Side chains at the interface of a minibinder and a DUF4065 protein

The target is a bacterial protein containing a DUF4065 domain, and the sequence here may be only one domain of it. The site is a largely helical surface of aromatic and aliphatic side chains, together with nearby loops and the end of the chain.

Target sequence: METLGYDSLVIASYIEKKCKDNKFYDLNNTKIQKLLYCCYGSVLAIKNKRLCLEYPRAWQYGPVFPKVFKYFKKNKTFNKISPPEFQTDIKSILDMVIEFFGKFNSGQLSDWSHEEGSPWHSVIKLQGKKFGSFIPDEDIKDYFEHYVIEK

Starting minibinder, 91 residues: GVENYFTEEELIQVVKNLKKVAKKVKKKLKDDDSPMAKLFKKLADIAEKTKDEKEAVEKMKKAMEDFLESGEGSIMRVAAIVFMILKVSQL

This is the structural model for those sequences.
Amino acid sequence: METLGYDSLVIASYIEKKCKDNKFYDLNNTKIQKLLYCCYGSVLAIKNKRLCLEYPRAWQYGPVFPKVFKYFKKNKTFNKISPPEFQTDIKSILDMVIEFFGKFNSGQLSDWSHEEGSPWHSVIKLQGKKFGSFIPDEDIKDYFEHYVIEK
Amino acid sequence: GVENYFTEEELIQVVKNLKKVAKKVKKKLKDDDSPMAKLFKKLADIAEKTKDEKEAVEKMKKAMEDFLESGEGSIMRVAAIVFMILKVSQL
Repeated sequence: METLGYDSLVIASYIEKKCKDNKFYDLNNTKIQKLLYCCYGSVLAIKNKRLCLEYPRAWQYGPVFPKVFKYFKKNKTFNKISPPEFQTDIKSILDMVIEFFGKFNSGQLSDWSHEEGSPWHSVIKLQGKKFGSFIPDEDIKDYFEHYVIEK
Repeated sequence: GVENYFTEEELIQVVKNLKKVAKKVKKKLKDDDSPMAKLFKKLADIAEKTKDEKEAVEKMKKAMEDFLESGEGSIMRVAAIVFMILKVSQL
């Protein structure tokens, strides 16, 4: 699958910035991961492209981007990382996702990301793979596309 | 309830978007019996059969509340469906 090639850290920095702009002050590592996952899945569904170079992995409590997780755990913010100027269509998707899903708390987002029927659930529960396994892009794409009608 | 998470304006837009695609949604999901698919098909049916947008919103709110009260529903499953429907106008 073709990639837009962004560093996952610049996406996370953009998410943090947009959350602050929208007064979503409950940002934590879990919420960043789930919003990034939603952005990743939405870009797959709408553009058929990977948002960033990092693949999401199936961790105990849902999809996680380990590079982003480790960075935030150490630094507590992405404010030293400047997000790029995204292409207009990509920026529109990211803004829509962050503004819509950012109003839900990290527990709600986490629970949803590993519910029955999710790509995470398929990898961990149905296929029996270990935590840390990749979540296939096609499973994520299909999940986020499932209810989108193309005409 | 549902009004704590979605504005009336958003739900009116859901009605408008679904009216355009309700038959395609029901066809695409006809063999999908998952809880999310059942809710999605119910919302599509309401949009198709209810001419008045505000009446359709009230019926959709009721369907969403019933789904939340079931053992198979969550606000995030409702939110995912709402998000997908709202995205239709951007695709």

At the start, binder helix 4 lies against target Met96, Phe100, Phe101, Phe104 and Trp112, while helices 1 and 2 meet the target loop around Tyr147. All structures and outcomes here are computed predictions, and real binding may differ. Each trial makes one mutation in the template, meaning the best design so far, and is judged against it.

Q: What does p.Phe83Leu do in the middle of binder helix 4?

A: Predicted binding is greatly reduced. Binder Phe83 rests against target Met96, Val97, Phe100 and Phe101, and with leucine the model cannot place the binder reliably. Leucine is also hydrophobic, so this patch probably needs the reach or flat face of the ring as well.

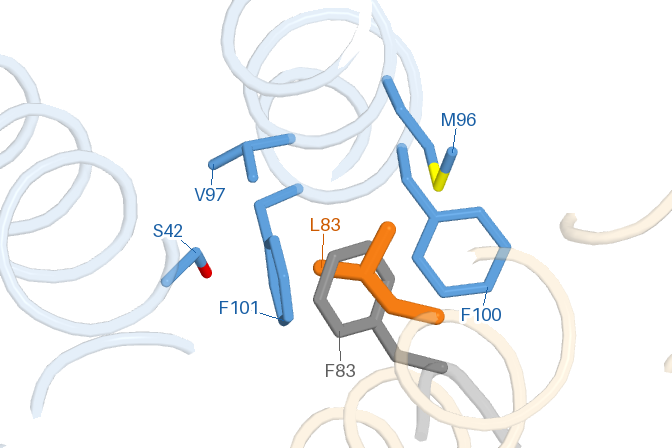
The p.Phe83Leu site, with the old side chain in gray, the new one in orange, and target residues including Met96, Val97, Phe100 and Phe101 in blue. Dashes in these pictures mark polar contacts in a single prediction; only those that persist from model to model count as bonds in the text.

Q: One turn earlier on that helix, how does p.Ala79Glu fare?

A: The variant is far less likely to bind, by the model. The methyl group of binder Ala79 touches target Phe100 and Phe104, whereas glutamate yields no dependable complex. A longer, charged side chain plausibly finds neither room nor a polar partner against those rings.

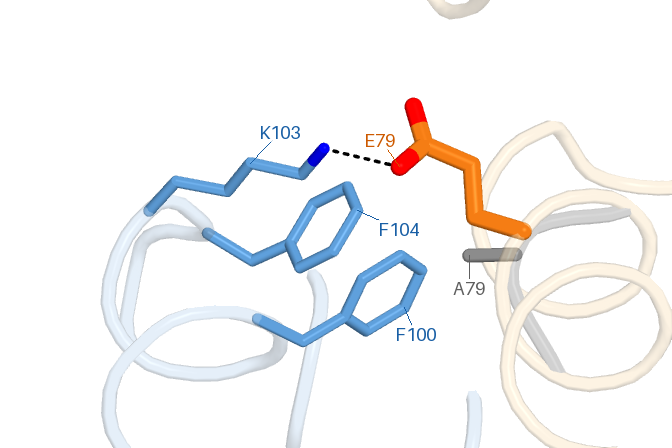
Binder mutation p.Ala79Glu beside target Phe100, Lys103 and Phe104.

Q: What about p.Met76Pro, near the start of helix 4?

A: It is expected to hurt badly. Binder Met76 reaches target Phe101, Phe104, Gln108 and Trp112, and with proline the docking becomes uncertain. Proline lacks methionine's flexible length and also constrains the backbone, so either could be responsible.

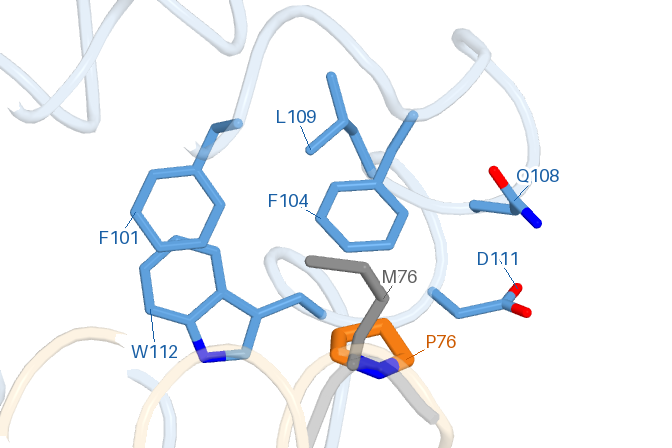
Binder mutation p.Met76Pro with target Phe101, Phe104, Gln108 and Trp112.

Q: In the binder's opening loop, what follows from p.Phe6Asn?

A: Predicted binding is sharply reduced. Binder Phe6 leans on target Phe100, and the asparagine variant has no trustworthy placement. A small polar amide is presumably poor cover for an aromatic ring.

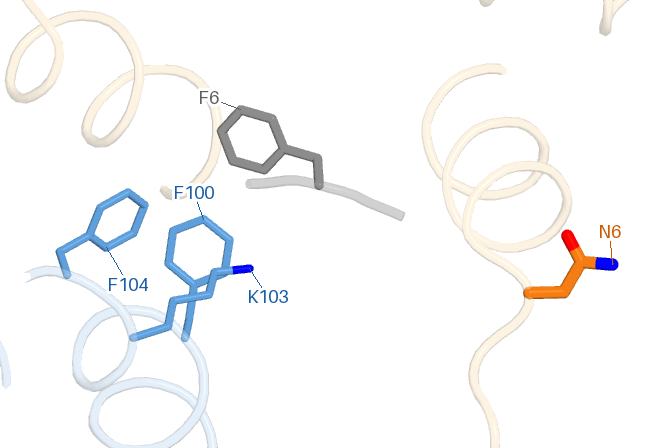
The p.Phe6Asn variant laid onto the template's pose, with target Phe100, Lys103 and Phe104.

Q: How does the model respond to p.Phe40Leu in helix 2?

A: Predicted binding is about unchanged, and the template stays. Binder Phe40 touches target Tyr147, while leucine keeps no consistent contact. Binder Lys28 and Asp32 lose hydrogen bonds to the target's Val148 backbone and His146, respectively, and binder Met84 gains target Ile149. The swap that costs so much at position 83 is tolerated here.

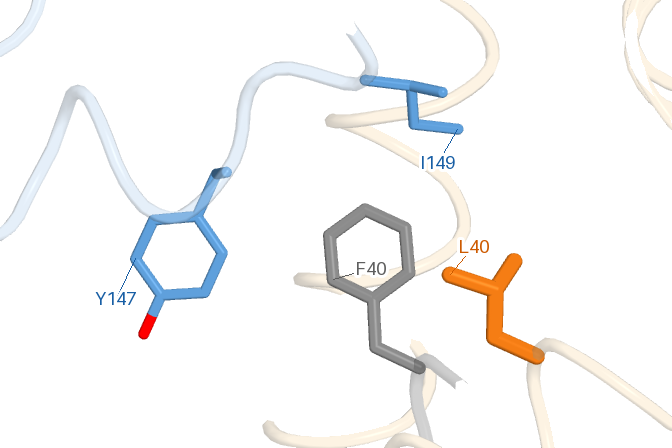
Binder mutation p.Phe40Leu near target Tyr147 and Ile149.

Q: At the binder's C-terminus, what does p.Leu91Tyr bring?

A: It is expected to make little difference and is not kept. Like leucine, tyrosine touches target Ile46, and it adds target Met96 and a hydrogen bond to target Ser92. Extra contacts may be worth little at a chain end that is free to move.

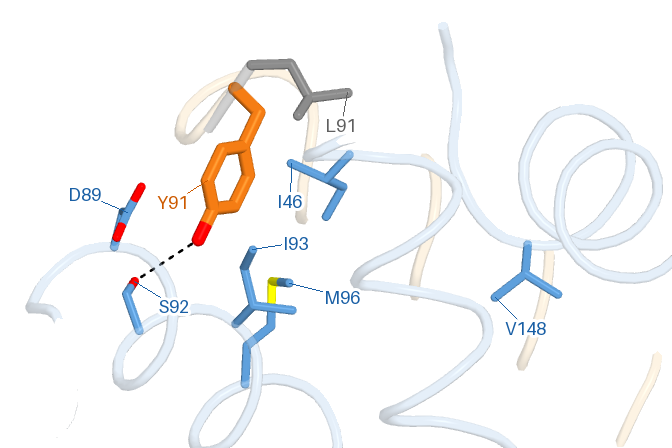
Binder mutation p.Leu91Tyr with target Ile46, Ser92, Ile93 and Met96.

Q: Back in the opening loop, what comes of p.Tyr5Phe?

A: The variant is less likely to bind, by the model. Binder Tyr5 lies against target Phe104 and makes a backbone hydrogen bond to target Lys103. With phenylalanine, no convincing arrangement emerges. Only a hydroxyl is removed, and these contacts do not explain why it matters.

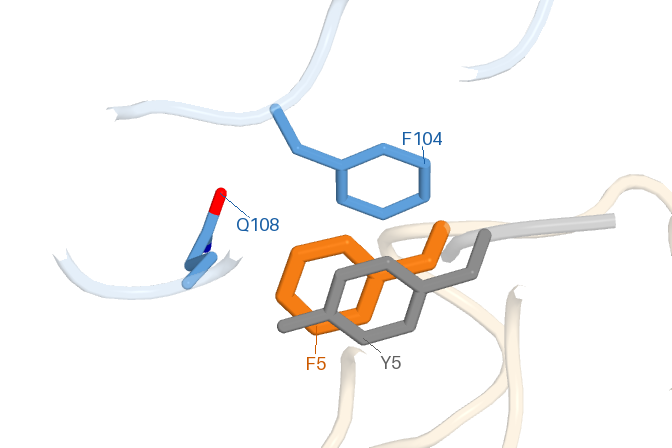
Binder mutation p.Tyr5Phe beside target Phe104 and Gln108.

Q: What happens with p.Ile75Glu, where helix 4 begins?

A: Predicted binding is reduced. Binder Ile75 only grazes target Phe104 and Gln108, yet glutamate leaves the binder's position in doubt. So light a contact explains little, though a charge may be unwelcome beside the aromatic patch.

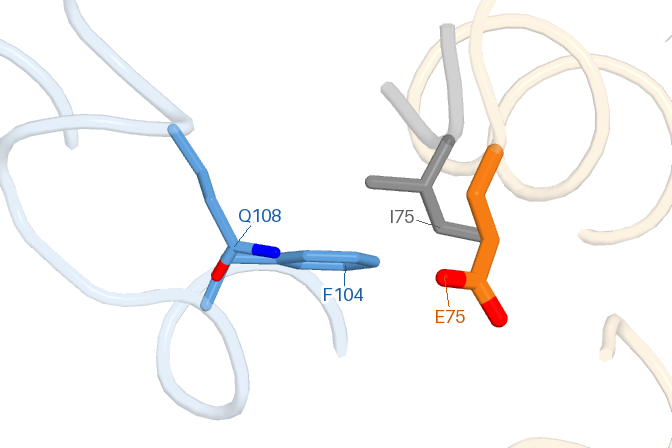
Binder mutation p.Ile75Glu near target Phe104 and Gln108.

Q: At the other end of helix 4, how does p.Gln90Phe fare?

A: Predicted binding is greatly improved, and this variant becomes the template. Binder Gln90 touches only target Met96, whereas phenylalanine reaches target Ile46, Ser92 and Ile93 too. The ring probably buries a mostly nonpolar patch that glutamine leaves open. Elsewhere, binder Met84 gains target His146, binder Asp32 loses its hydrogen bond to that histidine, and binder Lys87 leaves target Met96.

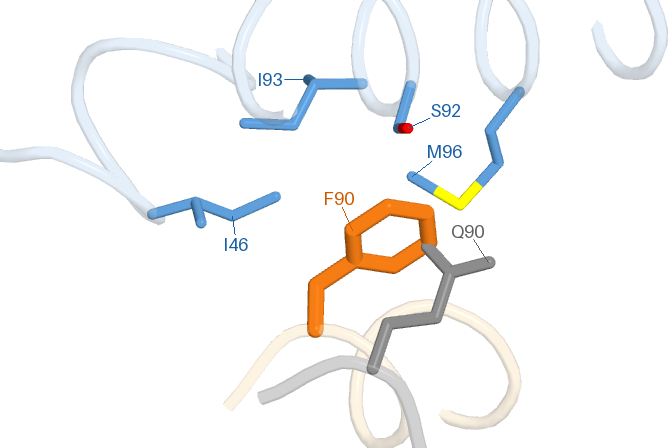
Binder mutation p.Gln90Phe with target Ile46, Ser92, Ile93 and Met96.

Q: With binder Phe90 in place, what does p.Tyr5Glu do in the opening loop?

A: It is expected to hurt. The backbone hydrogen bond to target Lys103 survives, but packing against target Phe104 goes, and a new contact between binder Lys28 and target Ile149 does not compensate. Since phenylalanine also falls short here, tyrosine's ring and hydroxyl may both matter.

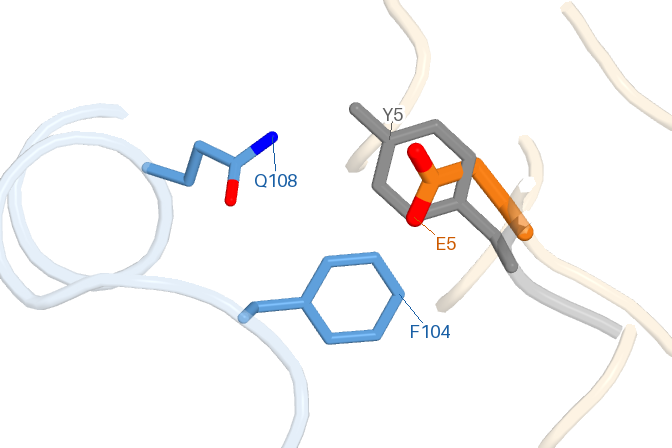
Binder mutation p.Tyr5Glu beside target Phe104 and Gln108.

Q: What about p.Ile81Phe, midway along helix 4?

A: The variant is more likely to bind, by the model, and the mutation is carried forward. Neither side chain holds a consistent target contact in this comparison, and the gain elsewhere is binder Lys24 touching target Lys151. The contacts leave the result largely unexplained, though the larger ring might adjust the binder's own packing.

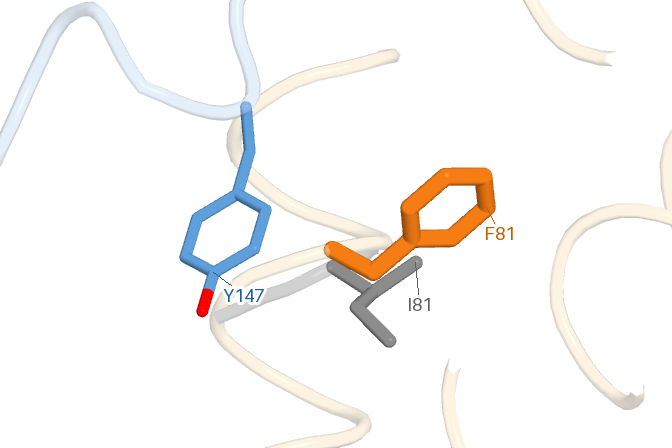
Binder mutation p.Ile81Phe with target Tyr147.

Q: A turn further on, what follows from p.Met84Leu?

A: Predicted binding is essentially unchanged, so methionine stays. Binder Met84 meets target Phe144 and Tyr147 in this template, while leucine meets target Ile149. Binder Phe83 gains target Ser42, binder Val21 loses target Ile149, and binder Lys24 loses hydrogen bonds to the backbone of target Glu150 and Lys151. One set of contacts seems to substitute for another.

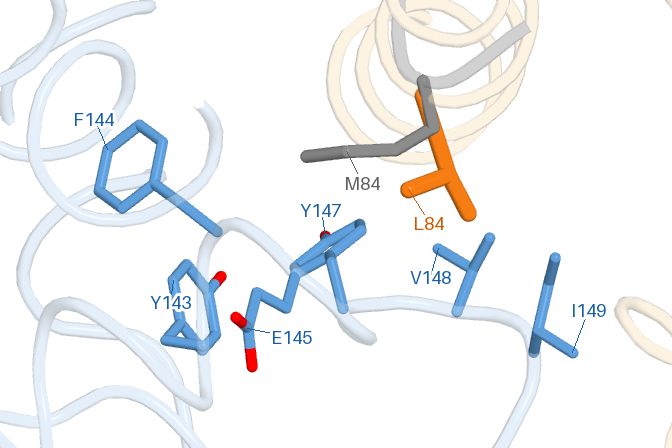
Binder mutation p.Met84Leu among target Tyr143, Phe144, Tyr147 and Ile149.

Q: Still in helix 4, how does the model respond to p.Lys87Leu?

A: It is expected to help, and it joins the template. Binder Lys87 touches target Ile46 and hydrogen bonds to the backbone of target Phe144. Leucine gives up that bond, keeps Ile46 and adds target Met96, probably suiting these nonpolar neighbours better than a charge does. Binder Phe83 gains target Phe144, and binder Leu29 gains target Tyr147. Binder Lys24 trades its hydrogen bonds to the target backbone for a salt bridge with target Glu150, while binder Val21 loses target Ile149.

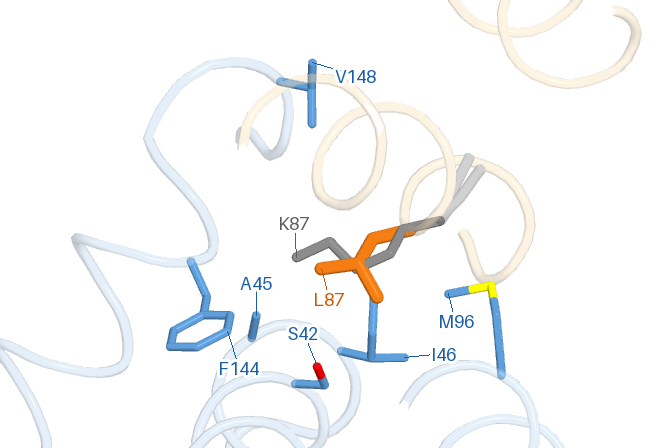
Binder mutation p.Lys87Leu with target Ile46, Met96 and Phe144.

Q: What does p.Arg77Ala do, early in helix 4?

A: The variant is about as likely to bind, by the model, and is not adopted. Binder Arg77 forms a salt bridge with target Glu115 and a hydrogen bond to the backbone of target Glu116. Alanine makes neither, and binder Lys24 also parts from target Glu150. Such polar pairs may bring little net benefit because water competes for both partners.

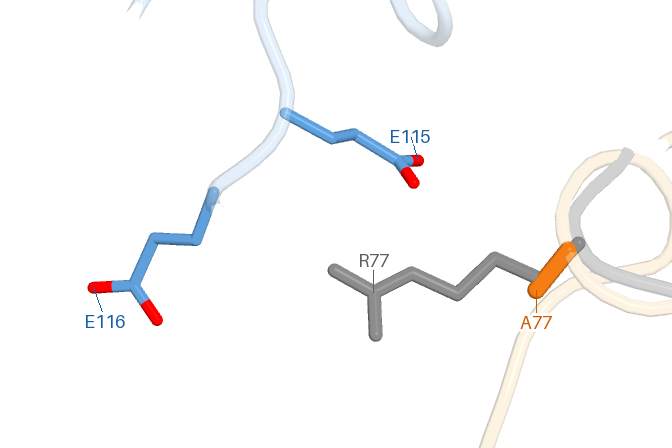
Binder mutation p.Arg77Ala beside target Glu115 and Glu116.

Q: Two residues along, what comes of p.Ala79Val?

A: Predicted binding is greatly reduced. Valine still touches target Phe100 and Phe104, but the binder shifts. Binder Tyr5 and Glu10 lose their polar links to target Lys103, and binder Lys24 stops packing against target Glu150. New contacts, from binder Val21 and Phe40 to target Ile149 and from binder Ala80 to target Phe101, do not make up for this. Together with the glutamate result, this suggests a space too tight for much more than a methyl group.

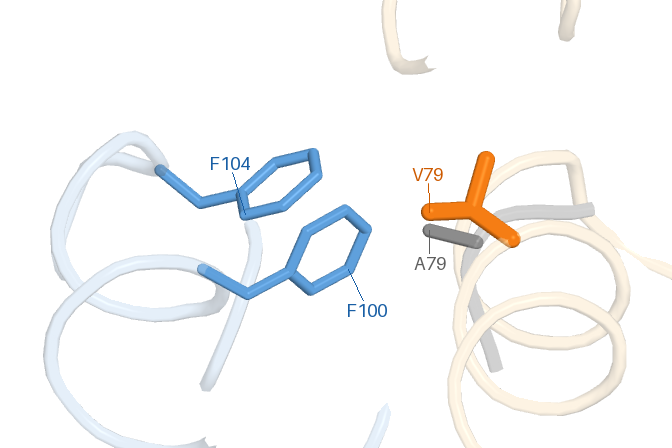
Binder mutation p.Ala79Val against target Phe100 and Phe104.

Q: How does the C-terminal p.Leu91Tyr fare on the present template?

A: Predicted binding is again about unchanged, and leucine stays. Binder Leu91 now touches target Ile46 and Ile149. Tyrosine keeps both and adds target Val148 and a hydrogen bond to the backbone of target Ala45, while binder Lys24 loses its salt bridge with target Glu150. On both templates, the chain end seems indifferent to the larger residue.

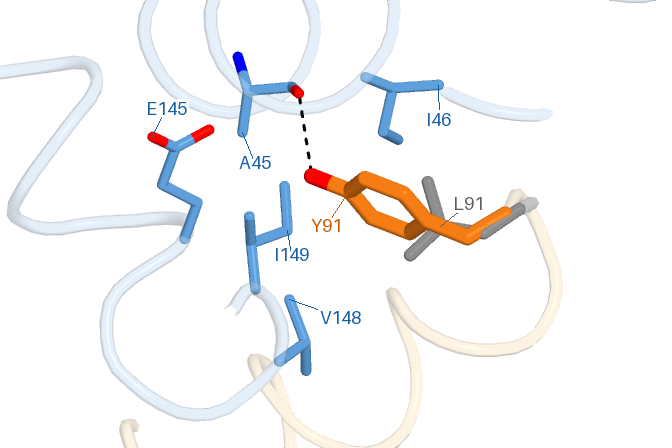
Binder mutation p.Leu91Tyr with target Ala45, Ile46, Val148 and Ile149.

The best design of the series carries p.Ile81Phe, p.Lys87Leu and p.Gln90Phe. By the model, it is far more likely to bind than the start, and its interface is predicted with confidence.

Final sequence: GVENYFTEEELIQVVKNLKKVAKKVKKKLKDDDSPMAKLFKKLADIAEKTKDEKEAVEKMKKAMEDFLESGEGSIMRVAAFVFMILLVSFL

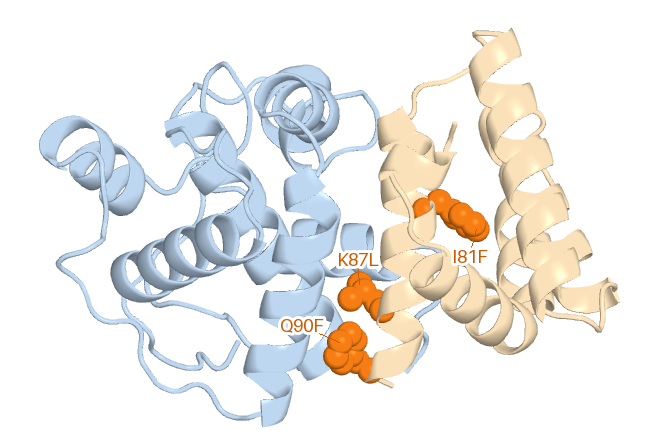
The whole final complex, with the target in pale blue, the binder in pale orange and the side chains that differ from the start as orange spheres.

The predictions favor a binder whose helix 4 presents a long hydrophobic face of well-matched side chains. That means flexible Met76 against target Phe101 and Trp112, small Ala79 against target Phe100 and Phe104, and aromatic Phe83 among target Met96, Val97, Phe100 and Phe101. Near target Ile46 and Met96, they favor nonpolar Leu87 and especially Phe90 on the binder. They also favor binder Phe81, which touches target Tyr147 in the final complex, and aromatic support from binder Tyr5 and Phe6.

Binder positions 40, 77, 84 and 91 tolerate the replacements tried, so an added or lost contact alone is a poor guide. The changes to avoid on the binder, by the model, are extra bulk or charge at 79, proline at 76, glutamate at 75, replacing the tyrosine at 5, and giving up the ring at 6 or 83.